Mutating a minibinder against an acyl-CoA thioesterase-like protein

The target was an acyl-CoA thioesterase-like C-terminal domain-containing protein from Caulobacterales, and its sequence here may cover only one domain. Its site consisted of a strand available for backbone pairing and a neighbouring helical surface. All structures and outcomes below came from a structural model, so they are plausible predictions that no experiment has checked.

Target sequence: MVEGGQGSKLTHHASATYGADGATPVPLTPLLAPPPSLDGLKDAPGISGPMAPRFSQHVDYRFENGPNILGGNEGKPVVERVWMRVKDGAPLDELRMCYLLDALYPPAWTAFKAPPMMTTVDLRCDFLADPTPDSAPDGWVFFEYRLLDHGLGWSVDEAIAWGADGRPLALARQRRKLL

Starting binder, 65 residues: MATVTTVVVEFESEDDDLEPILELIREVVDATDKTLQSVRIRSLRFPDDDDRPRRRYRLTLTFID

Computed backbone of the complex, before any changes:
């Protein structure tokens, strides 16, 4: 058993699971709505406030209809649809995807003018396609965030990411504890 | 037949600091030519423990050939 560093403990495990790839004889009709055109959308001002994501100063945002933070979706479906990119211009990869997935405020904050504080307890991201530079030549990735459930001390939201070519790249889910 | 490989790392970090987690993900991804299929970050200690600001996390990375 190997431990990393004093004052912390790191444990490494590896396992393997087999699955056979299935073939679909007829292409399925896509269920996901394609992203909107980036053209004509304007850069949003930086996201700010006591709950702003730490990385928001390094990210460009172009909302389809928003930002809706602090009550913009009160009384209606809680959805945020936004193009995001990291300002440094570096090509898209797995880490940049992880960074961007966490670069927006929780969708629940669009449902309330004074939302509760919350913290992530469980975040999962499944990559539907390799996030390569070709998926986002100018660094732009489209995200749709949806609130799935909120109450009893918890908030659950989901995110879908698309490349600039309209290809779905990732599906993410977060479970957050209300503080 | 595709093979799924899972890497699990447990660690402690300051609250809401993703930079150490992203660096750990990069190290694991750079160590293999397999395709990253999923990432999961899970807190192993409930966030309402106010006298313990350091959080224990489990990072799970799933790869496919």
């Amino acid at each position: 058993m190997v431990e990393g560093g004093q004052g912390s403990k790191l444990t490494h495990h590896a396992s393997a699971t087999y699955g056979a790839d299935g073939a679909t004889p007829v292409p399925l009709t896509p269920l996901l709505a394609p992203p909107p055109s980036l053209d004509g959308l304007k850069d949003a001002p930086g996201i700010s406030g006591p709950m702003a994501p730490r990385f928001s100063q390094h990210v460009d945002y172009r909302f389809e209809n928003g930002p809706n933070i602090l009550g913009g979706n009160e009384g209606k479906p809680v959805v945020e649809r936004v193009w995001m990119r990291v300002k440094d211009g570096a090509p898209l990869d797995e880490l940049r995807m992880c960074y961007l997935l966490d670069a927006l405020y929780p969708p629940a904050w669009t449902a309330f003018k004074a939302p509760p504080m919350m913290t992530t307890v469980d975040l999962r991201c499944d990559f539907l396609a390799d996030p390569t530079p070709d998926s986002a030549p100018d660094g732009w990735v489209f995200f749709e965030y949806r609130l799935l459930d909120h109450g009893l001390g918890w908030s659950v939201d989901e995110a879908i990411a698309w490349g600039a070519d309209g290809r779905p790249l990732a599906l993410a889910r977060q479970r957050r504890k209300l503080l | 037949m595709a093979t799924v490989t899972t890497v699990v790392v447990e660690f402690e970090s300051e609250d809401d600091d993703l930079e150490p987690i992203l660096e750990l993900i990069r190290e694991v991804v750079d160590a293999t030519d397999k395709t990253l299929q999923s990432v999961r970050i899970r807190s192993l200690r409930f966030p309402d423990d106010d006298d313990r600001p350091r959080r224990r996390y489990r990072l799970t990375l799933t790869f496919i050939d």

The binder's second strand paired with the target, its Q37, V39, I41 and S43 forming backbone hydrogen bonds with target F127, C125, L123 and V121, respectively. From its first helix, L18 lay against target F55 and D102, while L22 and R26 met target L95. Each mutant was made from the running best, initially this design, and compared with it.

The first mutant, V4→I with F11→V, ranked about level with the start. Both positions lay in the first strand. I4 reached target T17, whereas valine had only grazed target S15 and A16, and position 11 had no stable partner either way. Neither mutation was kept.

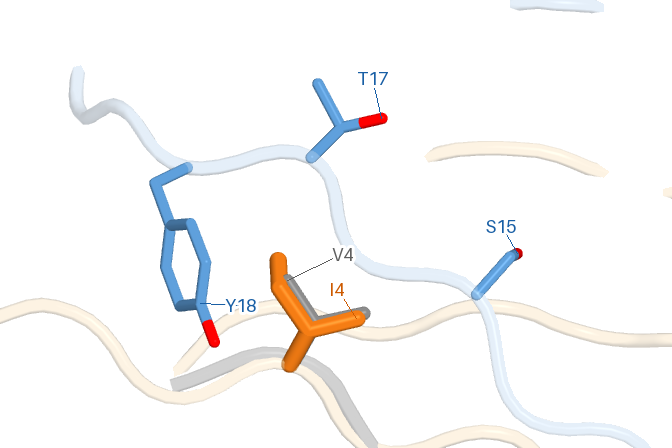
V4→I is shown near target S15, T17 and Y18, with the old side chain gray, the new one orange and target residues blue. Here and below, any dashes link polar atoms that lie close in one sampled model; the text goes by what most predictions agree on, which may be fewer bonds.

Combining S38→A and S43→N made no appreciable difference to the ranking, and both were set aside. In the pairing strand, position 38 still rested on target D126, and position 43 kept its hydrogen bond and packing with target V121. Strands pair through their backbones, which may explain the tolerance.

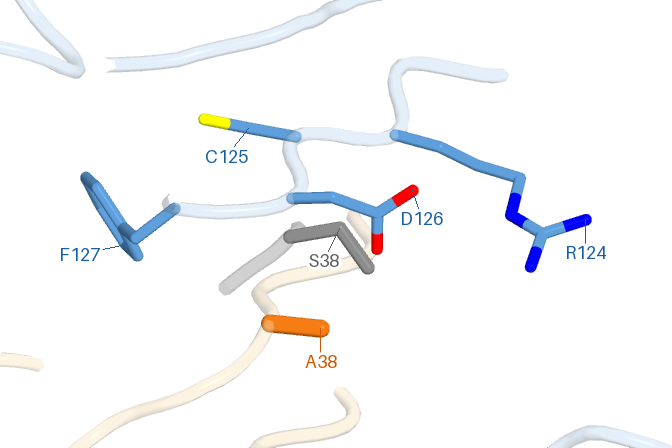
S38→A is shown with target R124, C125, D126 and F127.

With D15→N and R26→L, the design was predicted to bind worse. Loop residue D15 had scarcely met target R54, but R26 had formed a salt bridge with target D93, which leucine cannot make. That loss was a possible cause, although the mutant could not be placed reliably on the target. The start remained the running best.

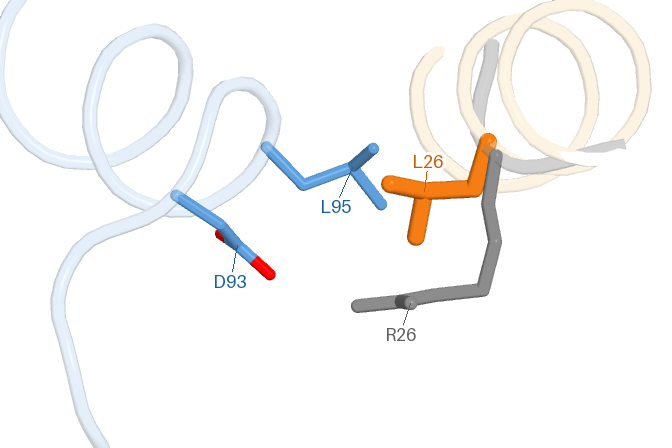
R26→L is overlaid on the earlier pose beside target D93 and L95.

The pair M1→T and L36→Y scored far below the start and was dropped. M1 had been at the fringe of the interface, whereas L36, in the pairing strand, had nestled against target E94 and F127. A bulky aromatic ring may not have fitted there, but the mutant's pose was too uncertain to tell, and neither mutation was tested alone.

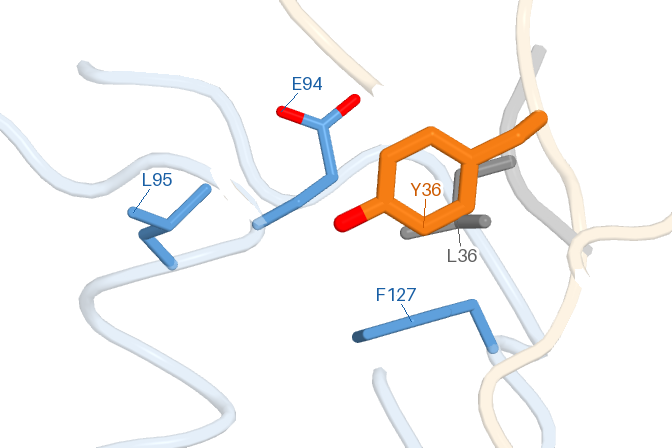
L36→Y is overlaid on the earlier pose beside target E94, L95 and F127.

V28→I together with T35→K gave a predicted gain and became the running best. Helix position 28 made no lasting target contact before or after. In the pairing strand, T35 had only brushed target D130, while the longer, positively charged lysine lay against it in a salt bridge. Binder D17 also gained a salt bridge to target R54, which lost its hydrogen bond to the backbone of binder D16. The new charge pairs plausibly contributed.

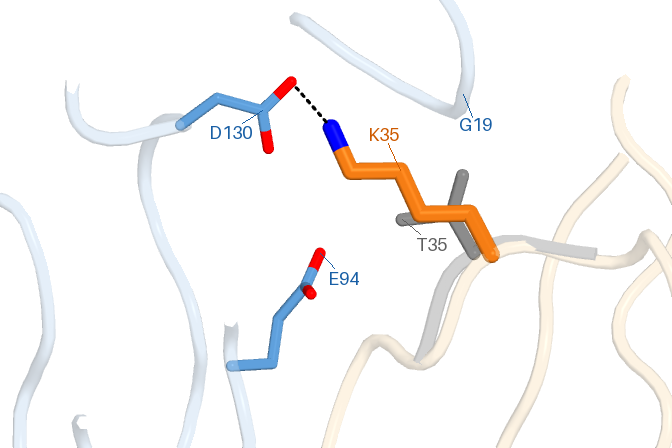
T35→K is shown with target G19, E94 and D130.

The mutant carrying V39→I and S43→L ranked higher, and both mutations were carried forward. These strand positions kept their backbone bonds to target C125 and V121 and their packing against target F127 and V121. Larger nonpolar side chains may have covered the same hydrophobic surface more fully, though their shares could not be separated. The gain came even though binder R26 lost its salt bridge to target D93.

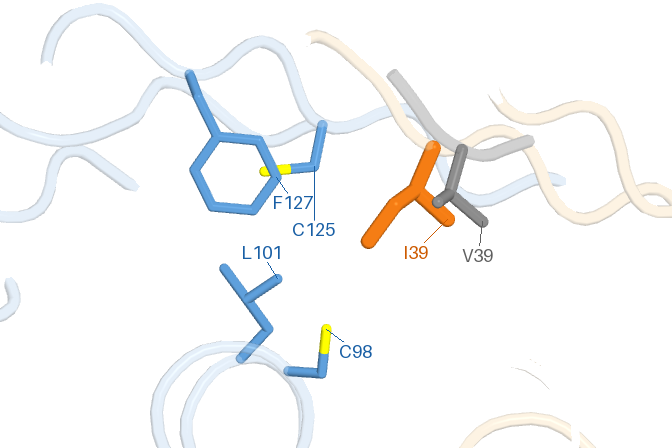
V39→I is shown with target C98, L101, C125 and F127.

R26→M and L43→W brought a predicted loss and were not retained. Arginine had lain against target L95 and Y99 and hydrogen-bonded to the latter, while methionine kept only the packing with Y99. Tryptophan preserved the contacts with target V121, but the binder shifted, and its F46 left target K177. Either the missing polar group or the added bulk could have been responsible.

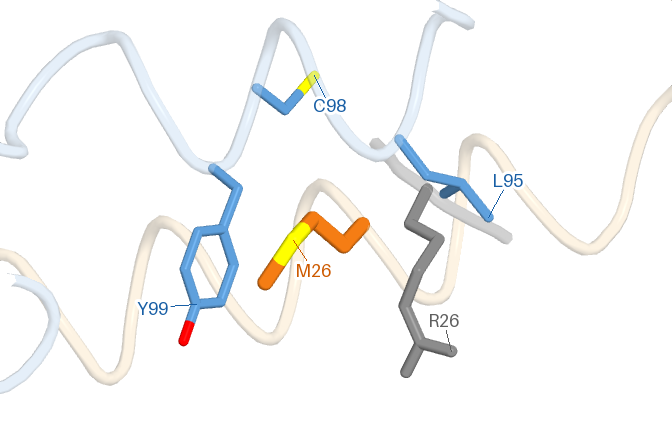
R26→M is shown with target L95, C98 and Y99.

Two loop mutations, A2→L and K34→R, left the ranking essentially unchanged. Position 2 only skimmed the target in either form, and neither lysine nor arginine at 34 found a consistent partner, so there was probably little to gain or lose. The running best stood.

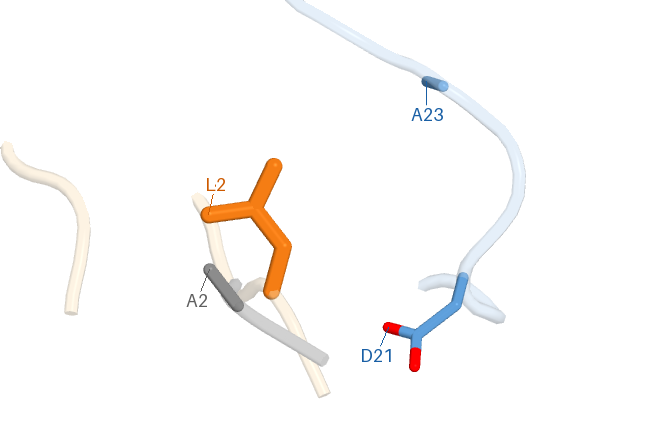
A2→L is shown near target D21 and A23.

A mutant with A2→T and L22→D ranked lower and was discarded. Position 2 stayed peripheral. In the helix, L22 had been seated against target C98 and Y99, whereas aspartate hardly reached Y99, and binder L18 lost its contact with target D102. A short, charged side chain was probably a poor match for this largely nonpolar patch.

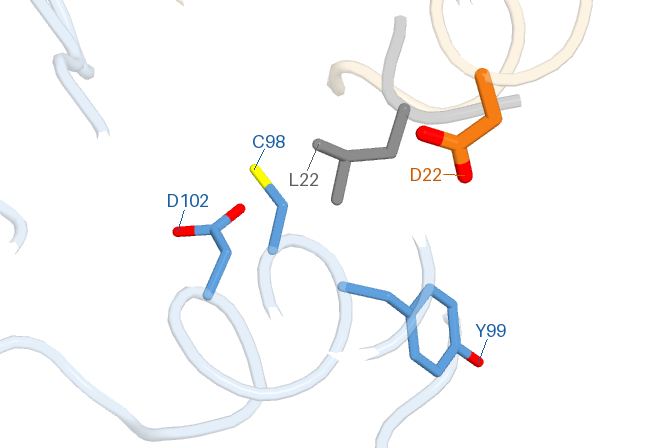
L22→D is shown with target C98, Y99 and D102.

After E19→L and L44→I, the design was predicted to bind better, and it became the running best. E19, in the helix, had made only glancing contact with target R54 and F55, but leucine settled against target Y99, whose ring suits a nonpolar neighbour. Strand position 44 had no regular contact in either form, and binder K35 gained a salt bridge to target E94. The added packing was a reasonable explanation, though neither mutation was isolated.

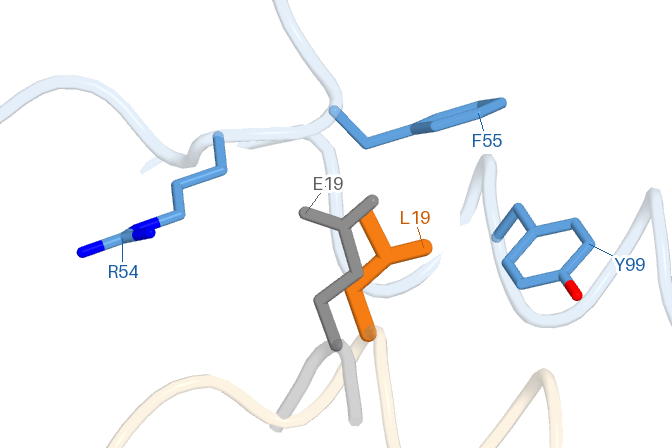
E19→L is shown with target R54, F55 and Y99.

L18→V with K34→R produced a large predicted loss and was rejected. Leucine had reached from the helix to target D102 and T120, whereas the shorter valine only just met D102. The binder moved, and its K35 lost the bridge to target E94. Position 34 again had no stable contact, and K34→R had been tolerated in an earlier mutant, so the shortening at 18 was the likelier cause.

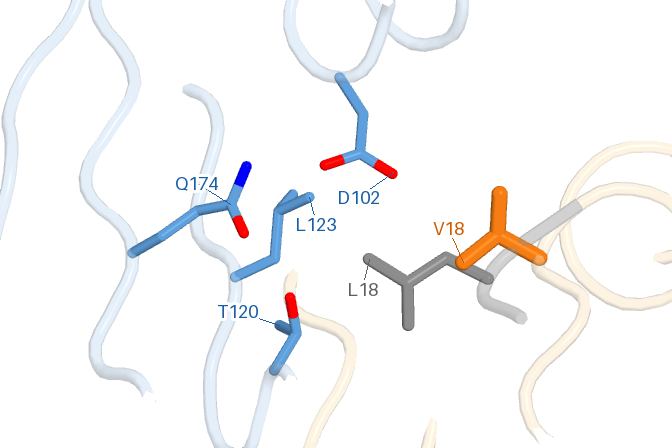
L18→V is shown with target D102, T120, L123 and Q174.

The combination of P20→D and R42→Q scored above the running best and replaced it. Helix position 20 stayed out of steady contact, and in the strand, glutamine only brushed target V121 and D122, where arginine had rested on D122. The pose shifted, bringing binder L36 against target E94 while some packing elsewhere disappeared. These contacts did not clearly explain the gain.

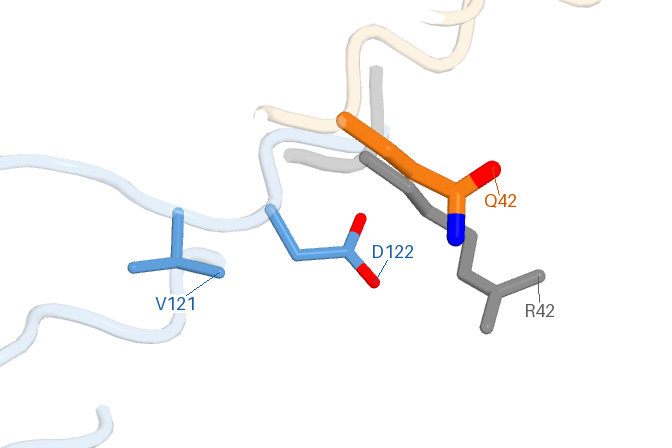
R42→Q is shown with target V121 and D122.

M1→S and Q37→K together ranked lower and were not kept. Serine made faint contact with target G19, A20 and D21, where methionine had made none that lasted. K37 retained the backbone bond to target F127. The pose changed, but the contacts offered no evident reason for the loss.

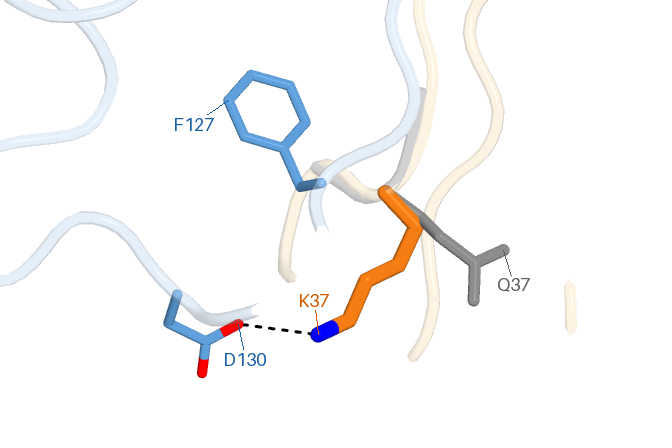
Q37→K, made alongside M1→S, is shown with target F127 and D130.

When D17→T accompanied Q37→K, the mutant was predicted to bind worse, leaving the running best in place. Threonine in the loop still touched target R54 but could not form aspartate's salt bridge. K37 kept its backbone bond and gained a bridge to target D130, yet the binder shifted, and its R26 and K35 lost their bridges to target D93 and E94. The new charge pair apparently did not make up for those broken.

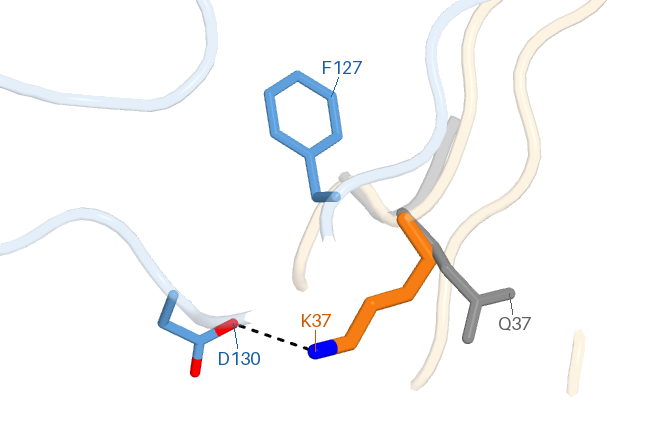
Q37→K, made alongside D17→T, is shown with target F127 and D130.

Q37→K paired with D48→E scored below the running best and was dropped. Loop position 48 had no stable partner in either form, and K37 still bonded to the backbone of target F127. In the altered pose, however, binder K35 and L36 lost their contacts with target E94. All three mutants containing K37 had shifted and ranked lower, which suggested that lysine was unfavorable here, although it was never tested alone.

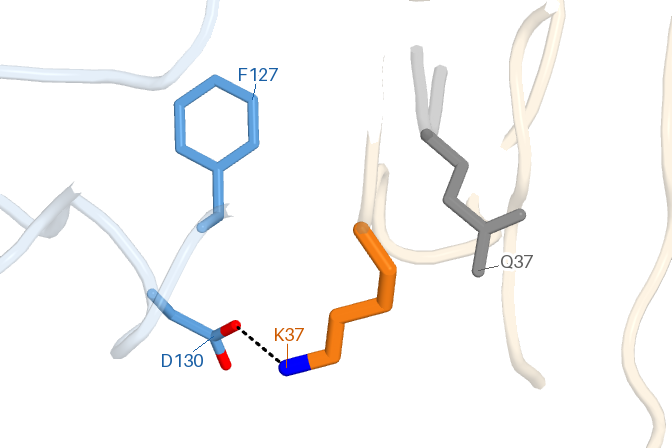
Q37→K, made alongside D48→E, is shown with target F127 and D130.

For L18→N with I39→M, the result was a predicted loss, and neither was adopted. Asparagine replaced leucine's packing against target D102 with a hydrogen bond and touched target F55. Methionine kept the contacts with target C98 and C125 but not F127. As the binder moved, its L19 left target Y99, and its bridges to target D93 and E94 broke. The added hydrogen bond seemed insufficient to offset these changes.

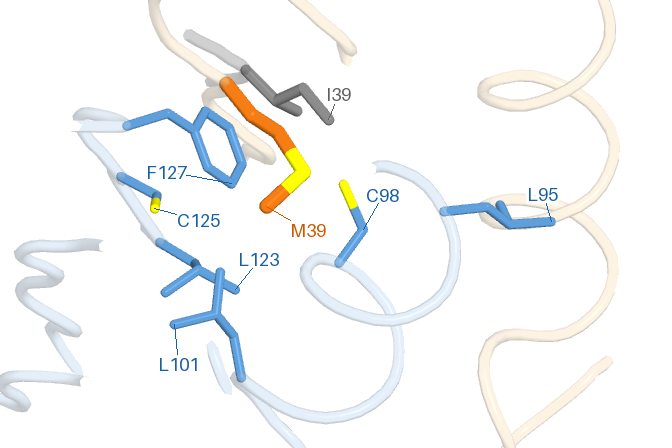
I39→M is shown with target L95, C98, L101, L123, C125 and F127.

D17→S combined with I39→M ranked lower and was set aside. Serine gave up the salt bridge to target R54, and methionine exchanged packing against target F127 for L123. The pose again shifted at the expense of contacts with target Y99, D93 and E94. This recurrence suggested that flexible methionine seated the strand less well than branched isoleucine, though the accompanying mutations could also have mattered.

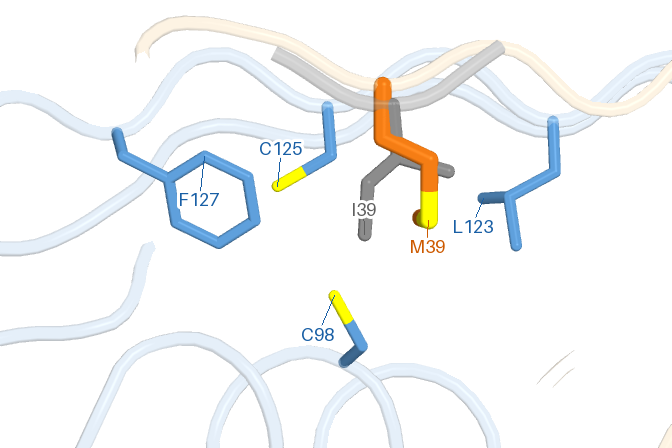
I39→M is shown with target C98, L123, C125 and F127.

The best design overall was the one that acquired P20→D and R42→Q, on top of V28→I, T35→K, V39→I, S43→L, E19→L and L44→I. It ranked far higher than the start, and its interface was predicted with confidence.

Final sequence: MATVTTVVVEFESEDDDLLDILELIREIVDATDKKLQSIRIQLIRFPDDDDRPRRRYRLTLTFID

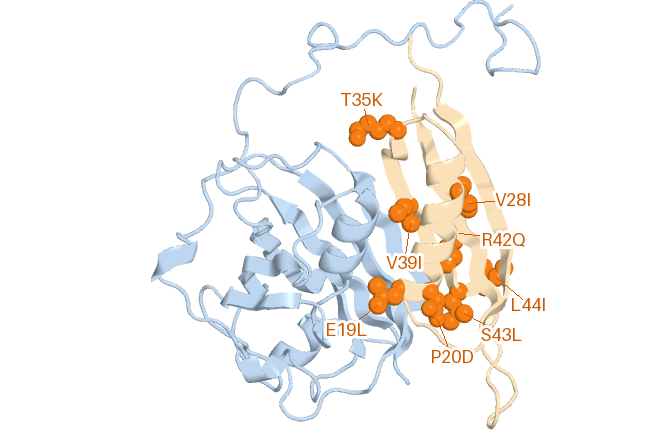
The final complex is shown with the target pale blue, the binder pale orange and side chains that differ from the start as orange spheres.

Against this target, the predictions favored a binder strand paired through positions 37, 39, 41 and 43 with target F127, C125, L123 and V121, and carrying aliphatic side chains at L36, I39 and L43. Beside it they favored a helix presenting L18 to target D102, L19 and L22 to the surface around target Y99, and I25 to target L95. Complementary charges bordered this packing: binder D17 with target R54, binder R26 with target D93, binder K35 with target E94 and D130, and binder R40 with target D122.

The changes to avoid, each inferred from paired mutations, were shorter side chains at binder position 18, aspartate at 22, tyrosine at 36, lysine at 37, methionine at 39, possibly tryptophan at 43, and removal of the charges at 17 and 26. Overall, the predictions favored intact strand pairing, medium-sized nonpolar side chains alongside it and salt bridges around its rim.